# A minibinder against COP9 signalosome subunit 7a

The target is subunit 7a of the COP9 signalosome from Neoptera, possibly a single domain of it. Its site is mostly helical, a hydrophobic strip bordered by polar and basic side chains.

Target sequence: MTNMKDSATTTASSSSNPLEQFVLLAKSAKGAAAMELIRQVLSAPGVHVFGELLDMPNIKELENGPNINYYRTLKLFAYGTYRQYLENKDQLLELSIAEKKKLQHLTIVTLATKLKVRFL

Starting binder, 66 residues: MNPFVSKAEMKAALAKLSPEDRKLFLRLAKILSPEILEIIVKGILKSPRFAREFAEGMRENFGGED

This is the structural model for those sequences.
């Protein structure tokens, strides 16, 4: 397992991991900034895991205030399903078409992966 | 592995679904990655239990002919 130099050229690209950027911003984002960060991460392409962000103190603080719908919506993307969105719309953010498609995709991936493990 | 779902595999998988489930599945397939689509198609073909439970999950989350 030698000669791993080829990945270094790709790493020389100046792009940051999008998930890491959101987590970093959440360290200092409070109140309205945290709300905006949540809106951005829900629609961000390529971001499919939300548990780490959900657990950050500045994000958790939203659970105790008037903007709990932001927190609930992030929690739904982390652990919930599209059906749970439909059943609880009045307690959640209104989702764009892109955000709905992302939640639908996440729901199907979870279903397919669970059934693969159980039956295949 | 780099298997994509062949036309024959897709046709065979669709044949195991009801007409209503086919419509729903084809709509969802437009937003699925090739890797996830492969898992689903091959699951439907290999396991009647997979096929039944996947169809039920689709209907539960996306049914109602929206």
């Amino acid at each position: 397992m030698t000669n791993m130099k080829d990945s270094a050229t790709t790493t020389a690209s100046s792009s940051s991991n999008p998930l890491e950027q959101f987590v970093l911003l959440a360290k200092s984002a409070k109140g309205a900034a945290a709300m905006e960060l949540i809106r951005q991460v829900l629609s961000a392409p390529g971001v499919h895991v939300f548990g780490e962000l959900l657990d950050m103190p500045n994000i958790k603080e939203l659970e105790n205030g008037p903007n709990i719908n932001y927190y609930r919506t992030l929690k739904l993307f982390a652990y919930g399903t599209y059906r749970q969105y439909l059943e609880n719309k009045d307690q959640l953010l209104e989702l764009s078409i892109a955000e709905k498609k992302k939640l639908q995709h996440l729901t199907i991936v979870t279903l397919a992966t669970k059934l693969k493990v159980r039956f295949l | 592995m780099n298997p994509f779902v062949s036309k024959a595999e897709m046709k065979a998988a669709l044949a195991k679904l009801s007409p209503e489930d086919r419509k729903l599945f084809l709509r969802l397939a437009k937003i699925l990655s090739p890797e996830i689509l492969e898992i689903i198609v091959k699951g439907i073909l290999k396991s009647p239990r997979f096929a039944r439970e996947f169809a039920e999950g689709m209907r539960e989350n996306f049914g109602g002919e929206d």

Binder helices 2 and 3 lie along the target from Q104 to L120, while helix 4 spans the site from target F119 to Y82 and R83. Every structure and binding verdict here comes from prediction, not measurement. Each mutant is made from the incumbent, the best design so far, and compared with it.

## Helix 2 and the end of helix 4

The first mutant is E60->Y, replacing a helix 4 glutamate that forms a salt bridge with target R83. With the starting design as the point of comparison, the predicted binding outcome is a gain. Y60 rests against R83 and makes a backbone hydrogen bond to it, suggesting that covering this arginine serves better than pairing with its charge. The substitution is carried forward.

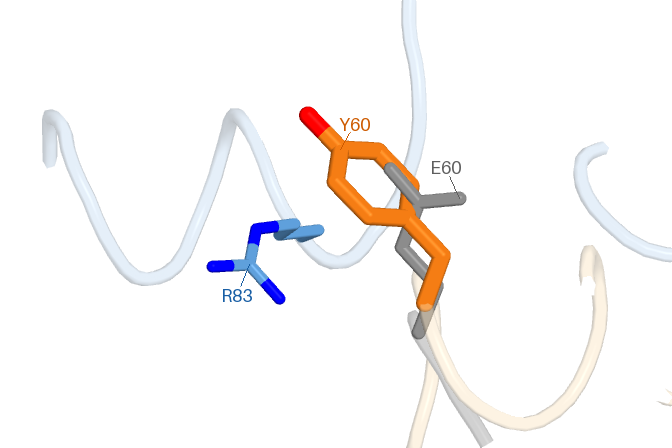
E60->Y beside target R83, with the old side chain in gray, the new one in orange and the target in blue. The close-ups each come from a single predicted structure, whose polar contacts are dashed; the description keeps to bonds found in a majority of the models.

L28->Y + M58->S changes a helix 2 leucine lying on target I108 and a helix 4 methionine grazing target L111. This binder is predicted to be looser than the incumbent. Y28 and S58 keep those partners, but binder I31 loses target Q104 and binder F50 loses target K116. Tyrosine's bulk or the loss of methionine's hydrophobic chain could be unsettling the fit.

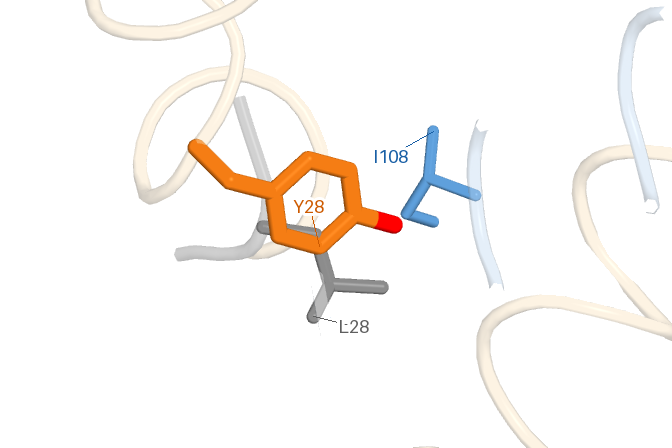
L28->Y beside target I108.

I31->Y + E65->F alters a helix 2 contact with target Q104 and H105, and a tail contact with target Y82 and L86. The computed outcome for engagement of the target is a loss. Y31 moves onto target K101 and makes a backbone hydrogen bond to H105, while F65 lies against target R83 and L86. The new partners may not make up for Q104 and Y82, though neither substitution is isolated.

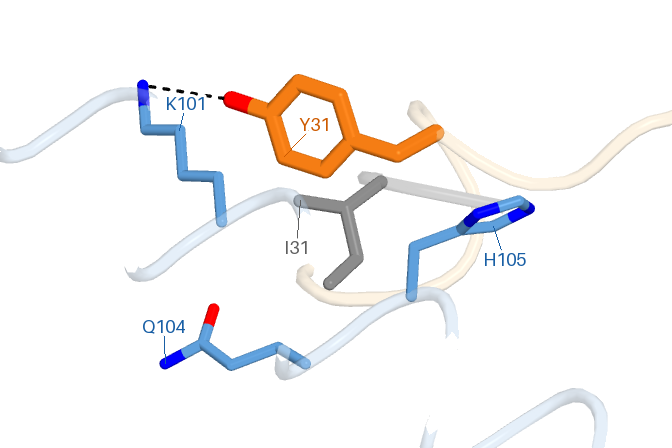
I31->Y among target K101, Q104 and H105.

I40->F + F62->M replaces a helix 3 isoleucine on target A112 and a helix 4 ring nestled among target Y82, Q104, T107 and I108. Here is what the pair does to this binder: it sharply lowers predicted affinity. The mutant cannot be placed reliably on the target, so its contacts are unknown. One guess is that phenylalanine is too large for the space opposite A112.

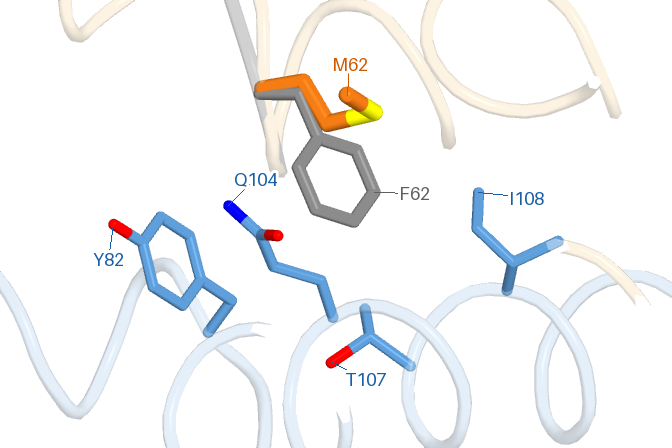
F62->M laid onto the earlier design's pose, with target Y82, Q104, T107 and I108.

F62->V alone shrinks that same ring to a short branched chain. Placed in the incumbent, it leaves modelled binding about where it was. V62 retains target Q104 and I108, and binder M58 gains I108, although binder I31 loses Q104. The methionine may be compensating. This tolerance casts suspicion on I40->F in the previous mutant, without proving it responsible. The incumbent keeps F62.

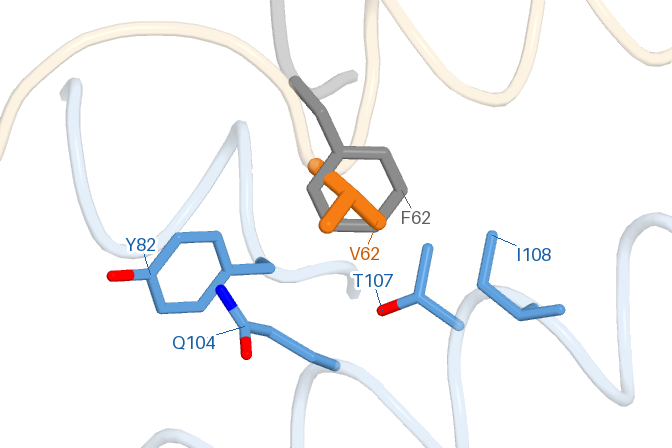
F62->V among target Y82, Q104, T107 and I108.

Y60->W + E65->K changes the ring on target R83 and the tail residue on target Y82 and L86. If tested, it is expected to come out level with the incumbent. W60 preserves both the packing and the backbone hydrogen bond, whereas K65 only brushes L86. Either ring seems able to cover the arginine, and the tail contacts may count for little. Neither substitution is kept.

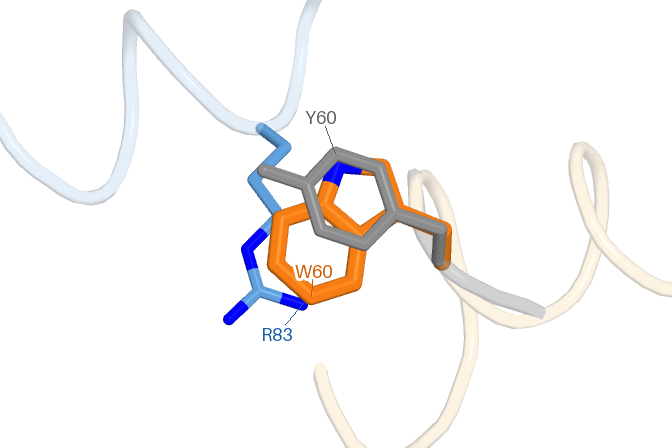
Y60->W beside target R83.

## Helices 3 and 4 around target L115 and K116

I39->E puts a charge on helix 3, where isoleucine leans on target A112 and K116. Against the incumbent, the predicted outcome is a wash. E39 exchanges that packing for a salt bridge with K116, and binder I31 picks up target I108. Lysine offers both a hydrocarbon stem and a charged tip, and engaging either appears about equally useful. I39 stays.

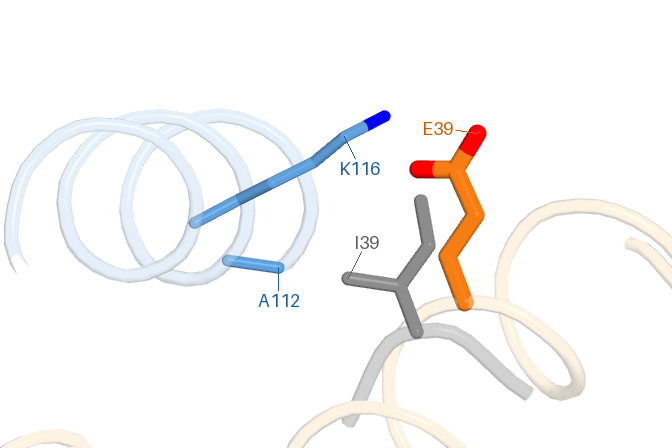
I39->E beside target A112 and K116.

I31->E + F50->R replaces the isoleucine on target Q104 and H105 and a helix 4 ring surrounded by target L115, K116, F119 and L120. The prediction is a far looser binder than the incumbent. E31 only skims target K101 and H105, while R50 keeps L115 and hydrogen bonds to the backbone of target K114.

The binder shifts: its R49 and E53 leave target F119, and E53 also leaves L115. New contacts from binder I40, Y60 and N61, to target L115, E87 and R83 respectively, do not rescue it. A charge in the hydrophobic seat of F50 is a plausible cause, but E31 may contribute.

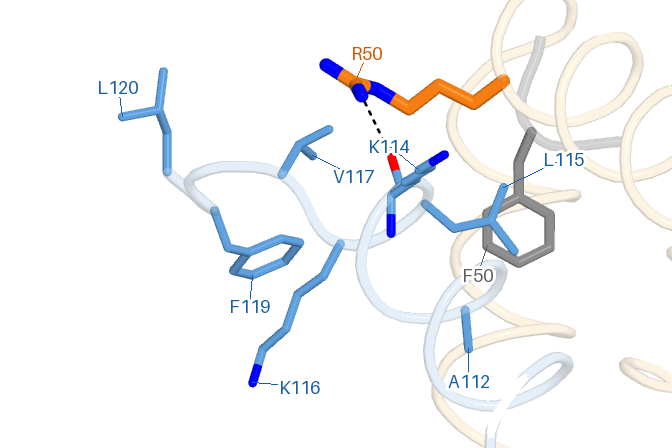
F50->R with nearby target residues, including K114, L115, K116, F119 and L120.

I31->Q + F54->L again changes the contact with target Q104 and H105, along with a helix 4 ring spanning target I108, L111 and L115. The modelled result is weaker engagement. Q31 holds only H105, and L54 no longer reaches I108. Both cover less of the target helix, so either could account for the loss.

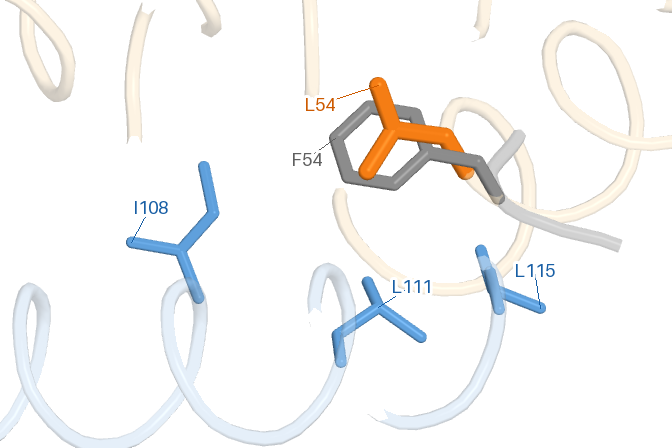
F54->L beside target I108, L111 and L115.

I39->Y swaps the isoleucine on target A112 and K116 for a large ring. Its effect on this binder is a steep drop in predicted affinity. Y39 keeps both partners and adds a hydrogen bond to the K116 backbone, and binder E53 gains a salt bridge with target R118. However, binder F50 loses target K116 and L120. Since glutamate is tolerated at position 39, the likely trouble is the ring's bulk displacing F50.

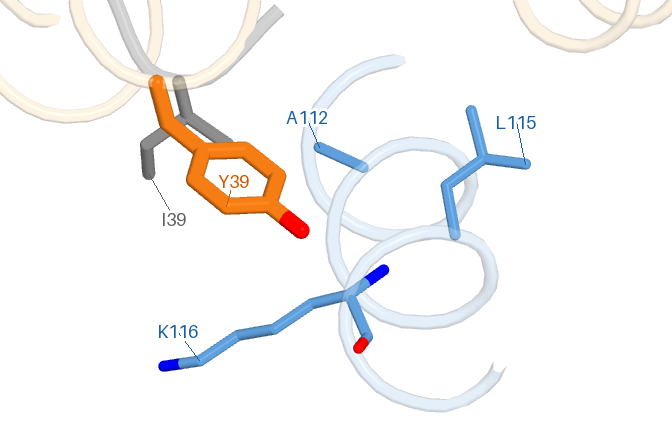
I39->Y among target A112, L115 and K116.

## The edges of the interface

S33->G removes the side chain of a loop serine that lightly touches target H105. In the incumbent, it leaves computed binding essentially unchanged. G33 is just as marginal a neighbor of H105, so the hydroxyl probably adds little. S33 is retained.

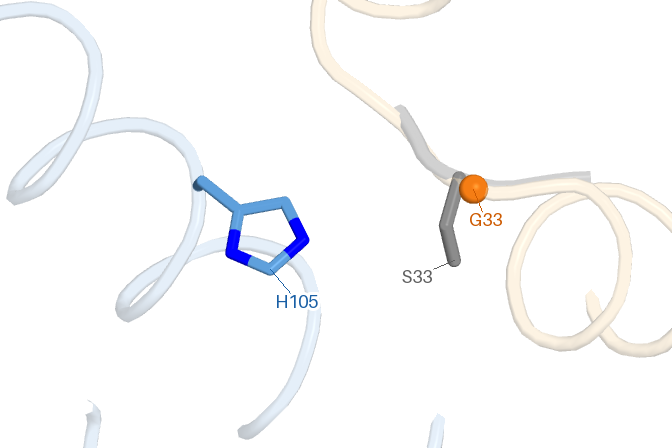
S33->G beside target H105.

A29->I enlarges a helix 2 residue with no lasting target contact. It is expected to finish level with the incumbent. I29 finds no consistent partner either, which presumably explains why the added bulk makes no difference. A29 stays.

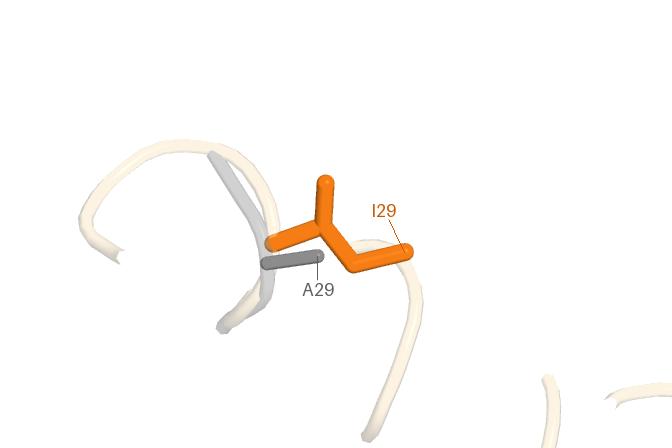
A29->I, with no target residue near enough to draw.

E53->R reverses the charge of a helix 4 residue lying on target L115 and F119. Relative to the incumbent, the predicted outcome is a draw. R53 keeps both contacts, though binder F50 loses F119. The position seems to work through its side chain's carbon stem, whichever charge it carries. The substitution is not adopted.

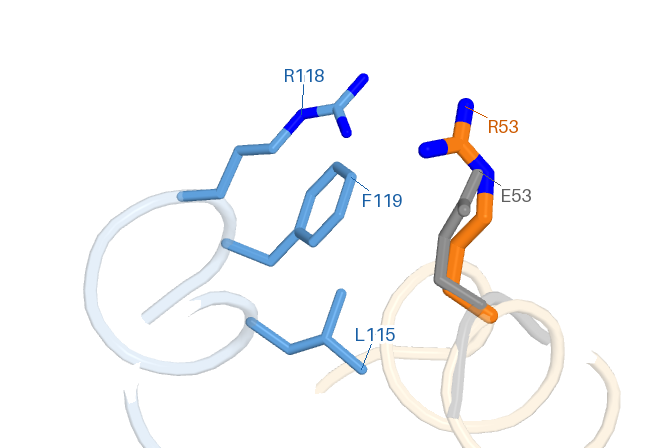
E53->R among target L115, R118 and F119.

## Around target T107 and I108

R52->Q + N61->Q changes two helix 4 residues: R52 has no regular target partner, and N61 rests on target T107. This binder is predicted to be tighter than the incumbent. Q52 remains unengaged. Q61 keeps T107, packs against and hydrogen bonds to target T81, and also bonds to the backbone of target R83. Glutamine's extra reach is the likely benefit, although removing a positive charge near a basic site could also help. Both substitutions are carried forward.

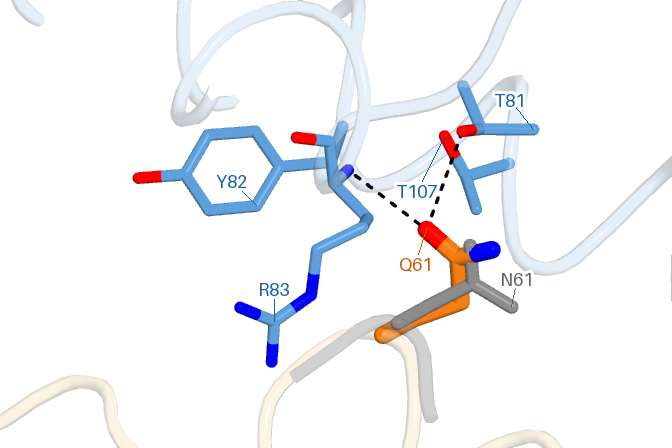
N61->Q among target T81, Y82, R83 and T107.

S47->D + Q61->A replaces a loop serine at the fringe of target F119 and L120, and the glutamine engaging target T81, R83 and T107. The computed outcome for engagement is a loss. D47 stays peripheral, and A61 only grazes target Y82, R83 and T107. Binder S33 gains a backbone hydrogen bond to target H105, but binder F50 and E65 lose target K116 and L86, respectively. The missing glutamine hydrogen bonds probably matter, though D47 cannot be excluded.

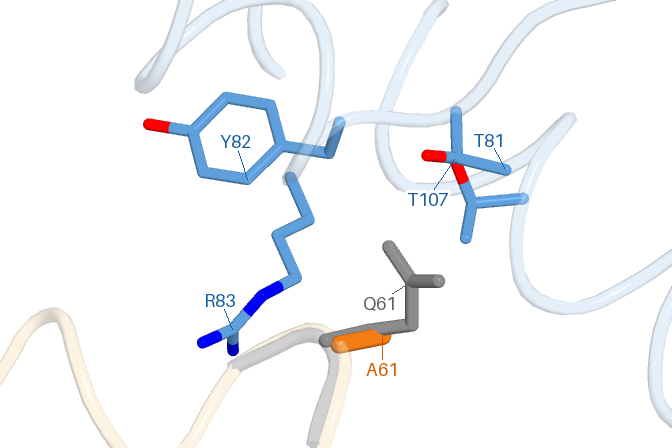
Q61->A among target T81, Y82, R83 and T107.

L28->H replaces the helix 2 leucine on target I108. Here is its effect on the binder: it raises predicted affinity. H28 touches target Q104 as well as I108, and binder M58 settles onto target I108 and L111, while binder E65 lets go of target L86. A compact polar ring may suit this boundary between polar and hydrophobic surface. The earlier tyrosine is larger, but comes with M58->S, so the rings cannot be compared directly. H28 is kept.

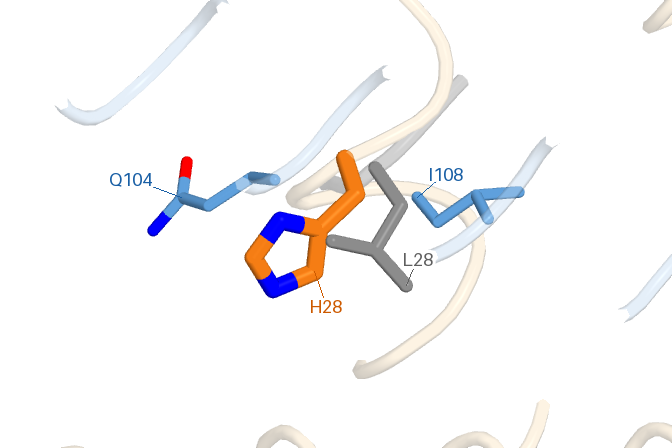
L28->H beside target Q104 and I108.

## The whole interface

The best design is E60->Y + R52->Q + N61->Q + L28->H. It is predicted to bind far better than the start, and its interface is modelled with confidence.

Final sequence: MNPFVSKAEMKAALAKLSPEDRKLFLRHAKILSPEILEIIVKGILKSPRFAQEFAEGMRYQFGGED

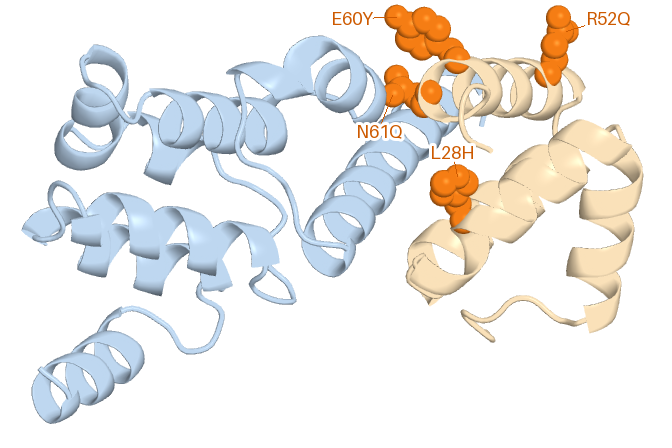
The final complex, with the target in pale blue, the binder in pale orange and side chains that differ from the start as orange spheres.

The predictions favor a hydrophobic center: binder F50 among target L115, K116, F119 and L120, binder F54 and M58 over target I108, L111 and L115, and binder I36, I39 and I40 along target V109 and A112. Around it, they favor an aromatic ring at binder position 60 on target R83, histidine at 28 by target Q104 and I108, and probably glutamine at 61 to reach target T81.

Binder position 62 accepts valine, 39 accepts glutamate and 53 accepts either charge, while 29 and 33 are indifferent to the substitutions tried. The predictions argue against a bulky ring at 39. Less certainly, because the evidence comes from paired substitutions, they also discourage enlarging I40, charging position 50, trimming F54, M58 or Q61, and replacing I31. Above all, added polar contacts do not appear to repay pushing F50 out of its seat.